Scientist: The target is a HicB family protein from bacteria, and the binder is a nanobody.
Target sequence: MSYLKYKGYLGTIEPDLETGELFGKLAFIRDLITYEAETLKALEKAFQESVDGYLESCAELGKSPDQPFKGTFNVRISPELHRKAVLASSNSLNAFVSDAIQEKLMRLGA
Starting nanobody, numbered straight along the chain: DVQLVESGGGLVQPGGSLRLSCAASGRTSRLAVMGWFRQAPGKAREFVVAIRTYGGPTDAVSLEGRFTISRDNAKNTVYLQINSLRPEDTAVYYCASNPFYIEDLYGTPEAYRYWGQGTLVTVSS
All structures and binding effects discussed here are computed; none has been measured.

Scientist: The first trial takes isoleucine 102 to glutamate, in the binder's CDR3. What does that do?

Colleague: Predicted affinity decreases sharply, so the starting design remains the best design so far. Ile102 rests against the target's Asp31 and Lys63. With Glu102, the model no longer places the side chain with confidence. A likely reason is that a charged group replaces a greasy one where nonpolar contact matters.

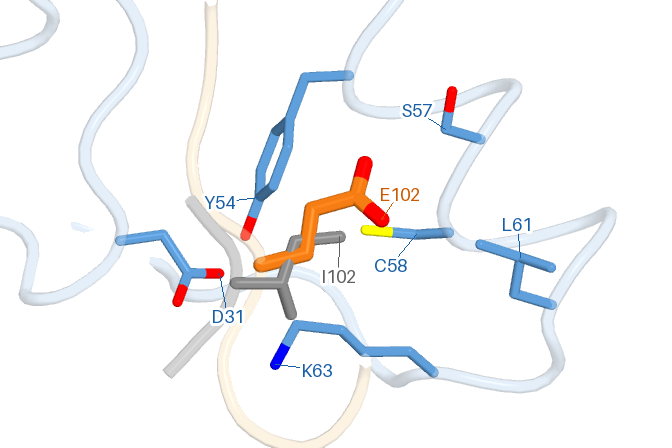
Close-up of isoleucine 102 to glutamate, with the old side chain in gray, the new one in orange and the target's residues, including Asp31, Tyr54, Leu61 and Lys63, in blue. In every panel, a dashed line is a polar contact in that particular model; the text goes by what most predictions agree on, which may be fewer bonds.

Scientist: The next trial is also in CDR3: phenylalanine 100 to glycine. How much does that side chain matter?

Colleague: The variant is less likely to bind, by the model, and it is not kept. Phe100 lies against Ile33, Gly53, Tyr54 and Ser57 of the target, a mostly nonpolar patch between a loop and a helix. Glycine has no side chain to cover it, and no dependable contact is predicted in its place. The loss of aromatic surface probably accounts for the drop.

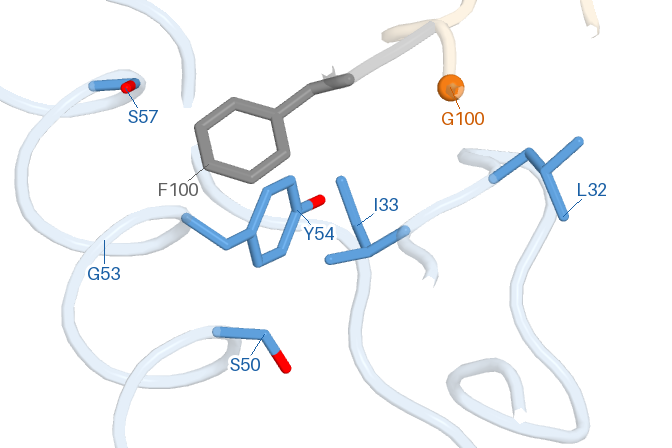
Close-up of phenylalanine 100 to glycine, with the target's Leu32, Ile33, Ser50, Gly53, Tyr54 and Ser57.

Scientist: Now a charge reversal in the same loop, aspartate 104 to lysine. What happens?

Colleague: Predicted affinity decreases, and the mutation is dropped. Asp104 forms a salt bridge with the target's Lys63. Lysine at 104 would bring a positive charge towards another positive charge, and the model finds no reliable placement for it. Repulsion in place of attraction is the plausible cause.

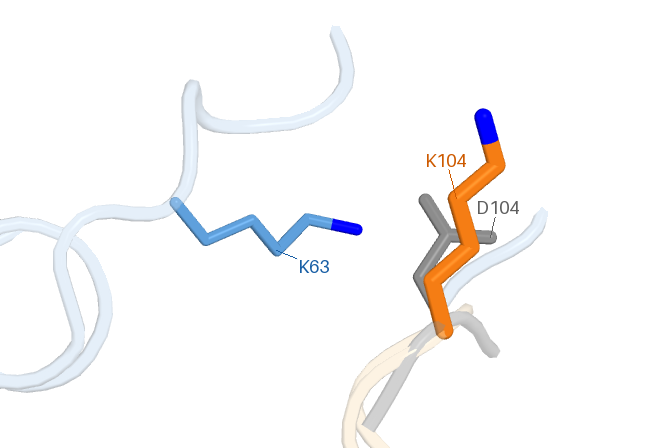
Close-up of aspartate 104 to lysine, laid onto the earlier design's pose, with the target's Lys63.

Scientist: Tyrosine 101 to phenylalanine removes only a hydroxyl from CDR3. Does the model notice?

Colleague: Hardly: predicted affinity is about the same, and the best design so far keeps its tyrosine. Residue 101 pairs backbone to backbone with the target's Leu32 through a hydrogen bond, and its ring sits against that same leucine. Phenylalanine retains both contacts. The hydroxyl seems to add little here.

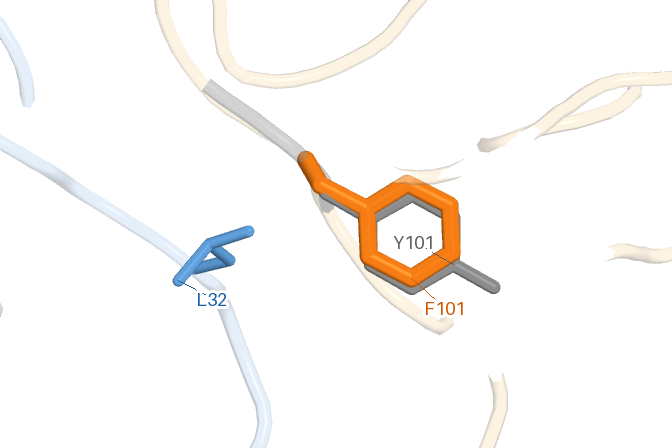
Close-up of tyrosine 101 to phenylalanine, with the target's Leu32.

Scientist: This trial moves to CDR2, with threonine 53 to serine. What does losing one methyl group do?

Colleague: The variant is more likely to bind, by the model, so Ser53 is carried forward. Thr53 has no lasting contact with the target, and Ser53 gains only a glancing one with Leu32. That is too little to explain the improvement, so the cause stays open.

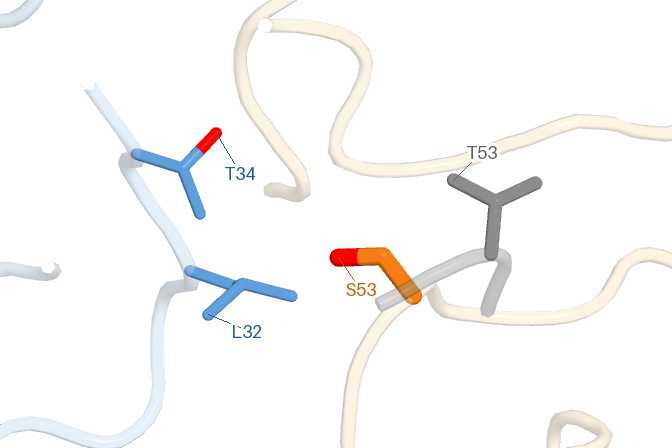
Close-up of threonine 53 to serine, with the target's Leu32 and Thr34.

Scientist: The next trial makes two CDR3 mutations at once: phenylalanine 100 to lysine and tyrosine 101 to asparagine. How does the pair fare?

Colleague: Predicted affinity falls by a large margin, and neither mutation is kept. Phe100 gives up its place against Ile33, Gly53, Tyr54 and Ser57, while Tyr101 gives up its backbone hydrogen bond and its packing at Leu32. Neither replacement settles confidently. Losing the aromatic ring at 100 probably contributes, since glycine there also does worse, but the share due to asparagine 101 can't be separated.

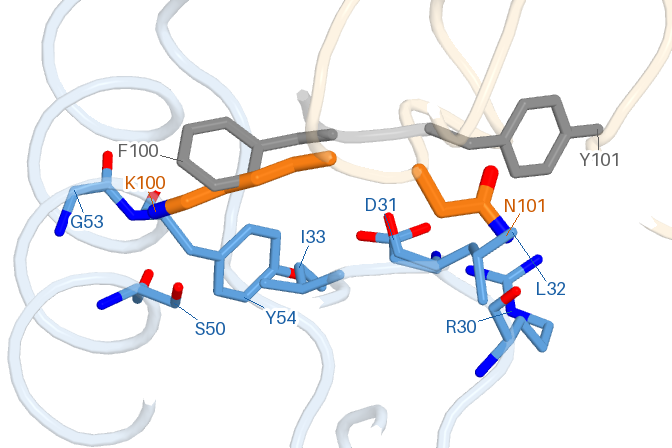
Close-up of phenylalanine 100 to lysine and tyrosine 101 to asparagine, laid onto the earlier design's pose, with target residues including Leu32, Ile33, Gly53 and Tyr54.

Scientist: In CDR1, the trial is alanine 32 to asparagine. What does a polar side chain do there?

Colleague: Predicted affinity increases, and Asn32 joins Ser53 in the best design so far. Ala32 touches only the target's Leu32. Asn32 keeps that contact, reaches Thr34 on the neighbouring strand and forms a hydrogen bond with it. The longer, polar side chain likely helps by giving that threonine a partner.

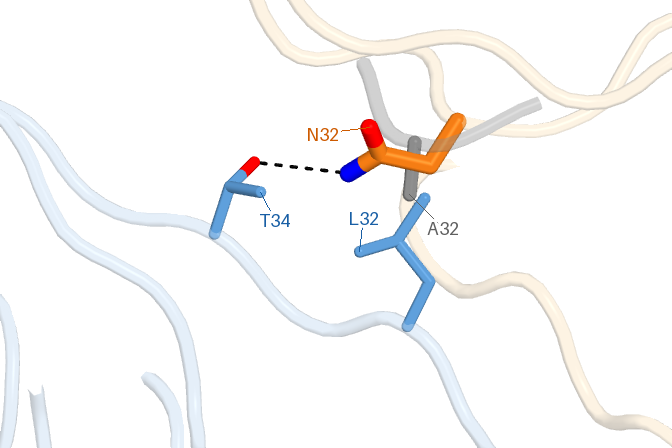
Close-up of alanine 32 to asparagine, with the target's Leu32 and Thr34.

Scientist: Glutamate 110 to glutamine, late in CDR3, removes a negative charge while nearly keeping the size. Is the charge needed?

Colleague: Apparently not. The model sees no real change, and Glu110 stays. Either side chain only grazes the target's Leu61, a nonpolar residue that offers a charge nothing to pair with.

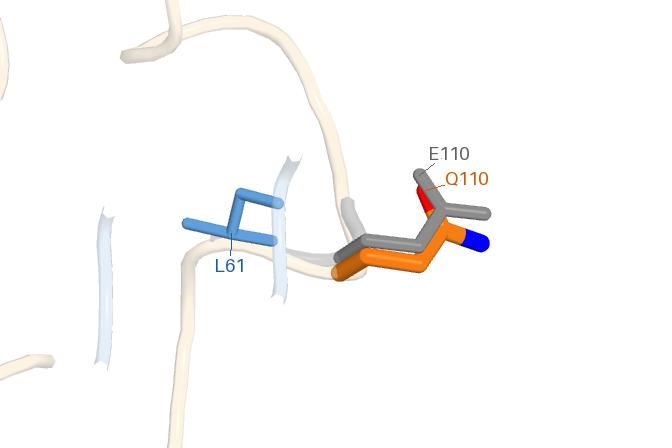
Close-up of glutamate 110 to glutamine, with the target's Leu61.

Scientist: Another double trial in CDR3: isoleucine 102 to threonine with glutamate 103 to lysine. What is the effect?

Colleague: The double variant is far less likely to bind, by the model, and is set aside. Ile102 leans on Asp31 and Lys63 of the target. Glu103 lies along the target's Arg30, and its backbone hydrogen-bonds to Asp31. None of this is confidently retained. Lysine 103 would put a positive charge near Arg30, and threonine 102 is smaller and more polar than isoleucine; either could hurt, and this trial doesn't say which does.

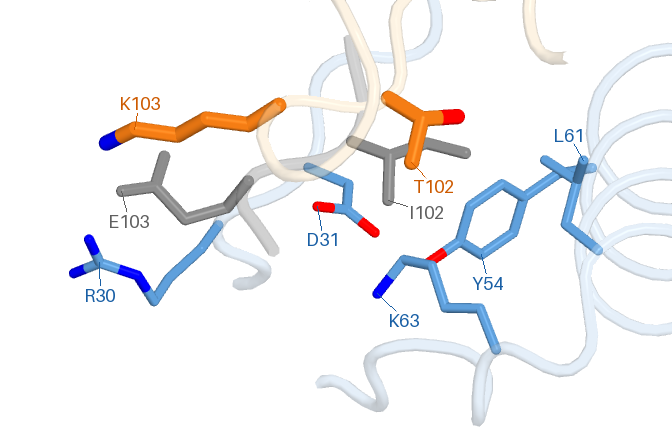
Close-up of isoleucine 102 to threonine and glutamate 103 to lysine, with the target's Arg30, Asp31, Tyr54, Leu61 and Lys63.

Scientist: Back in CDR2, glycine 55 to proline swaps a flexible residue for a rigid one. Does it shift anything?

Colleague: Predicted affinity holds steady, and Gly55 remains. Neither residue makes a lasting contact with the target, which fits the lack of effect.

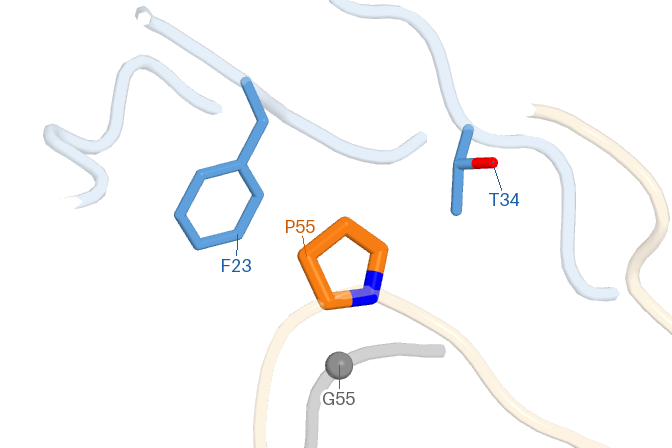
Close-up of glycine 55 to proline, with the target's Phe23 and Thr34.

Scientist: Next, serine 53 to asparagine, at the CDR2 position that was threonine at the start. Does a larger polar group help?

Colleague: It makes little difference in the model, so Ser53 stays. Asn53 brushes the target's Leu32, where Ser53 has no steady contact in this comparison, while the binder's Tyr54 loses its packing against the target's Lys25. Such small shifts agree with a flat result.

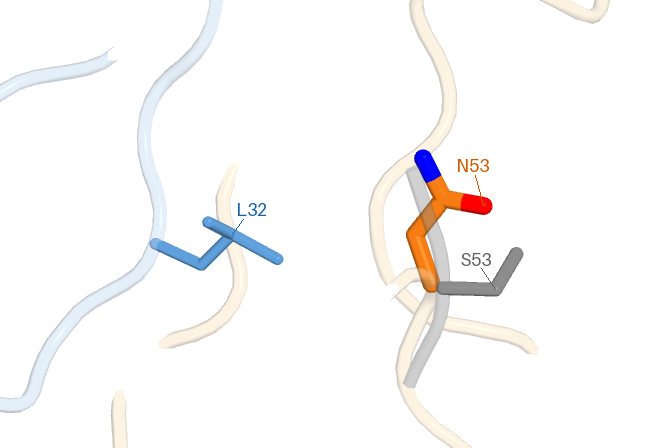
Close-up of serine 53 to asparagine, with the target's Leu32.

Scientist: This trial pairs two CDR3 mutations, proline 99 to arginine and isoleucine 102 to phenylalanine. What do they do together?

Colleague: Predicted affinity increases greatly, and both mutations enter the best design so far. Pro99 merely skims the target's Leu32, whereas Arg99 forms a salt bridge with Glu49 and a hydrogen bond with Ser50, both on a helix. Phe102 keeps the contact with Lys63, leaves Asp31, and adds Tyr54 and Leu61 of the target. The binder's own Tyr54 loses its contact with Lys25. Added charge pairing and a larger nonpolar surface are both plausible reasons, but the pair alone cannot divide the credit.

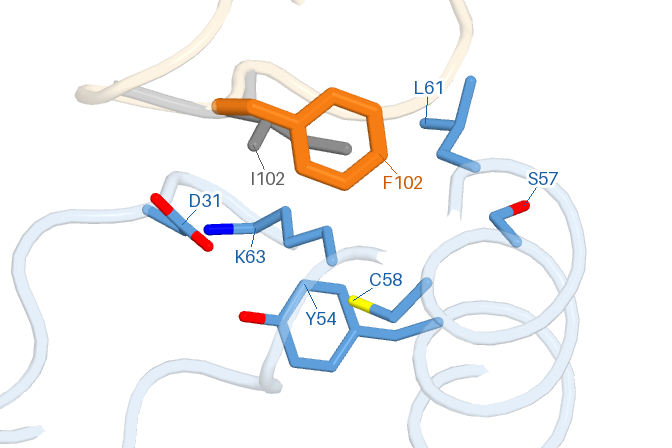
Close-up of isoleucine 102 to phenylalanine, with target residues including Asp31, Tyr54, Leu61 and Lys63.

Scientist: Then arginine 99 to lysine keeps the positive charge. Is that enough?

Colleague: By the model, yes: predicted affinity is essentially unchanged, though Arg99 is retained. Lys99 shows neither the salt bridge with Glu49 nor the hydrogen bond to Ser50, only a light touch on Leu32. The contacts alone would suggest a loss, so they don't explain this result. Those two bonds may count for less than they appear to.

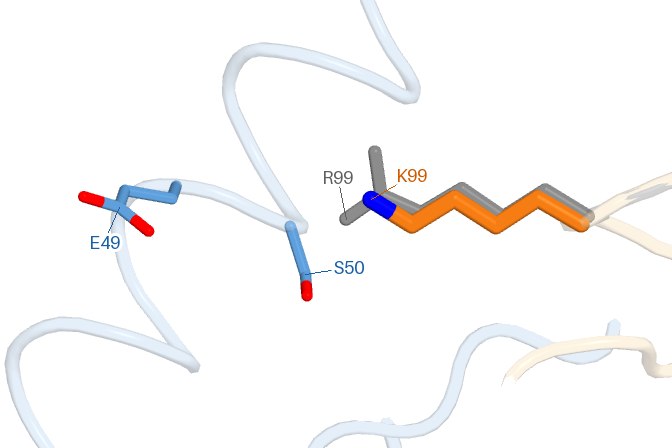
Close-up of arginine 99 to lysine, with the target's Glu49 and Ser50.

Scientist: What about glutamate 103 to glycine, which strips a CDR3 side chain entirely?

Colleague: The outlook for binding barely moves, and Glu103 stays in place. The side chain's packing on the target's Arg30 disappears, but the hydrogen bond to Asp31 survives because it comes from the binder's backbone. The neighbouring Asp104 also picks up a salt bridge with Arg30, which may offset the loss.

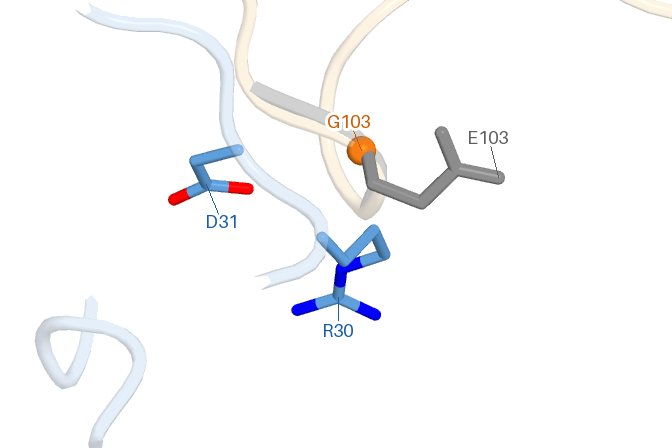
Close-up of glutamate 103 to glycine, with the target's Arg30 and Asp31.

Scientist: Phenylalanine 102 to threonine now tests that CDR3 position by itself. What is the result?

Colleague: Predicted affinity drops heavily, and Phe102 is kept. Thr102 still meets Lys63 and regains Asp31, but it loses Tyr54 and Leu61 on the target. Tyr101 gains contact with Asp31, without rescuing the design. The small, partly polar side chain probably covers too little of the nonpolar surface.

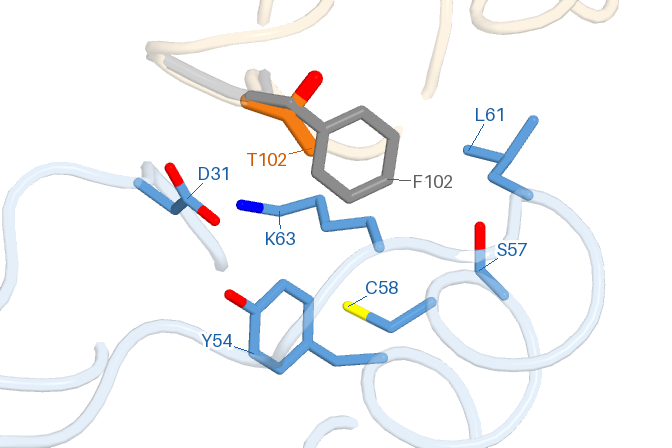
Close-up of phenylalanine 102 to threonine, with target residues including Asp31, Tyr54, Leu61 and Lys63.

Scientist: Leucine 105 to lysine puts a charge near the target's own lysine. Does that carry a penalty?

Colleague: None that the model registers; the two designs come out about level, and Leu105 stays. Leu105 sits against Leu61 and Lys63. Lys105 keeps only the Lys63 contact, while the binder's Ala111 moves onto Leu61. That substitution of one nonpolar contact for another may balance the loss.

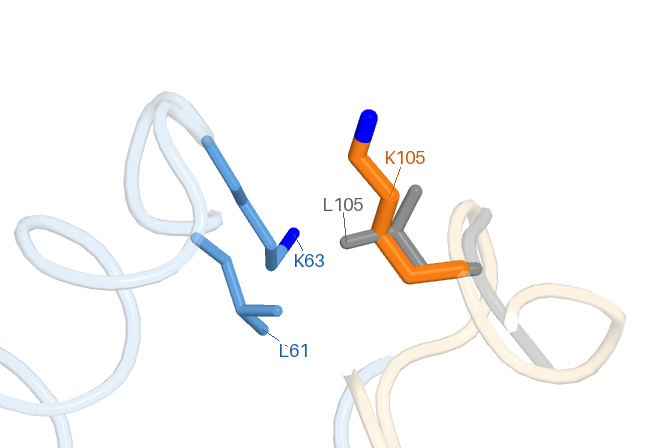
Close-up of leucine 105 to lysine, with the target's Leu61 and Lys63.

Scientist: Serine 53 to asparagine comes up again, now with Arg99 and Phe102 present. Does the new background matter?

Colleague: Not noticeably. Predicted affinity is again about the same, and Ser53 remains. This time serine has the faint contact with Leu32 and asparagine has no steady one. The touch comes and goes without consequence, so it is probably minor.

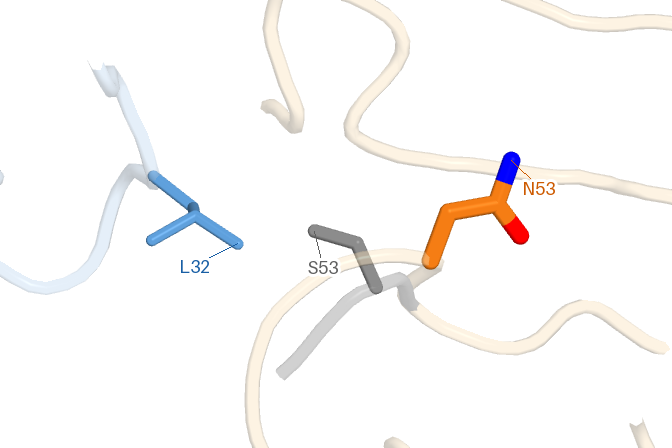
Close-up of serine 53 to asparagine, with the target's Leu32.

Scientist: The trial after that is tyrosine 54 to arginine, in the binder's CDR2. Can the ring be replaced?

Colleague: It can, as far as the model shows: the variant is about as likely to bind, and Tyr54 is retained. Tyrosine lies against the target's Leu32 and Thr34, while arginine only grazes them. Weaker contact without a predicted cost suggests that this ring contributes little.

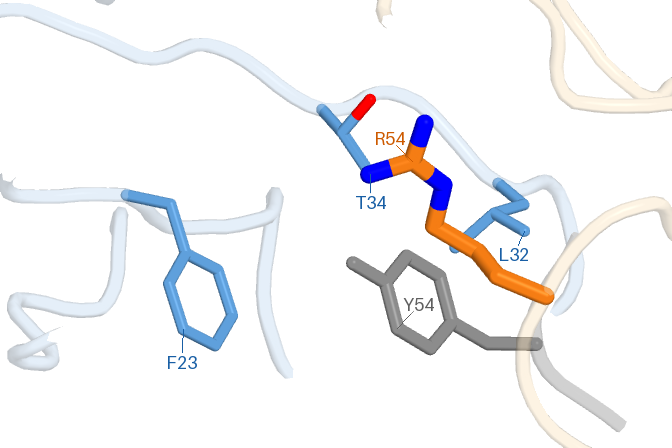
Close-up of tyrosine 54 to arginine, with the target's Phe23, Leu32 and Thr34.

Scientist: Which design stands at the end?

Colleague: The one carrying serine 53, asparagine 32, arginine 99 and phenylalanine 102. Its predicted affinity is far above that of the starting nanobody, and the model is confident of its interface.
Final nanobody: DVQLVESGGGLVQPGGSLRLSCAASGRTSRLNVMGWFRQAPGKAREFVVAIRSYGGPTDAVSLEGRFTISRDNAKNTVYLQINSLRPEDTAVYYCASNRFYFEDLYGTPEAYRYWGQGTLVTVSS

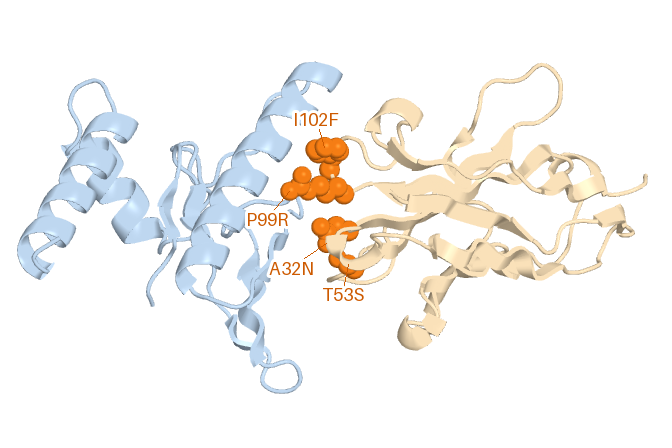
The whole final complex, with the target in pale blue, the binder in pale orange and the side chains that differ from the start as orange spheres.

Scientist: What, then, does this target want from a binder?

Colleague: The predictions favor a CDR3 that covers the nonpolar patch around the target's Ile33, Tyr54 and Leu61 and pairs with the charges beside it. Position 102 is the clearest case: it wants a large nonpolar side chain, preferably phenylalanine. Glutamate fails there, and so does threonine, even as a single mutation. Position 100 wants an aromatic ring; glycine costs affinity, and lysine appears only in a failed pair.

Position 104 wants a negative charge facing Lys63, and lysine there is best avoided. At 101, the backbone hydrogen bond to Leu32 is worth preserving; tyrosine and phenylalanine serve equally, while asparagine is untested alone. In CDR1, asparagine 32 is favored over alanine, probably for its bond to Thr34.

Position 99 accepts arginine or lysine, but neither is compared with proline on its own, so its share of the large gain is unknown. Serine beats threonine at 53 for no clear reason, and asparagine matches serine. Positions 54, 55, 103, 105 and 110 tolerate the single mutations tried, so they offer room for change. Lysine at 103 remains a risk, seen only in a failed pair.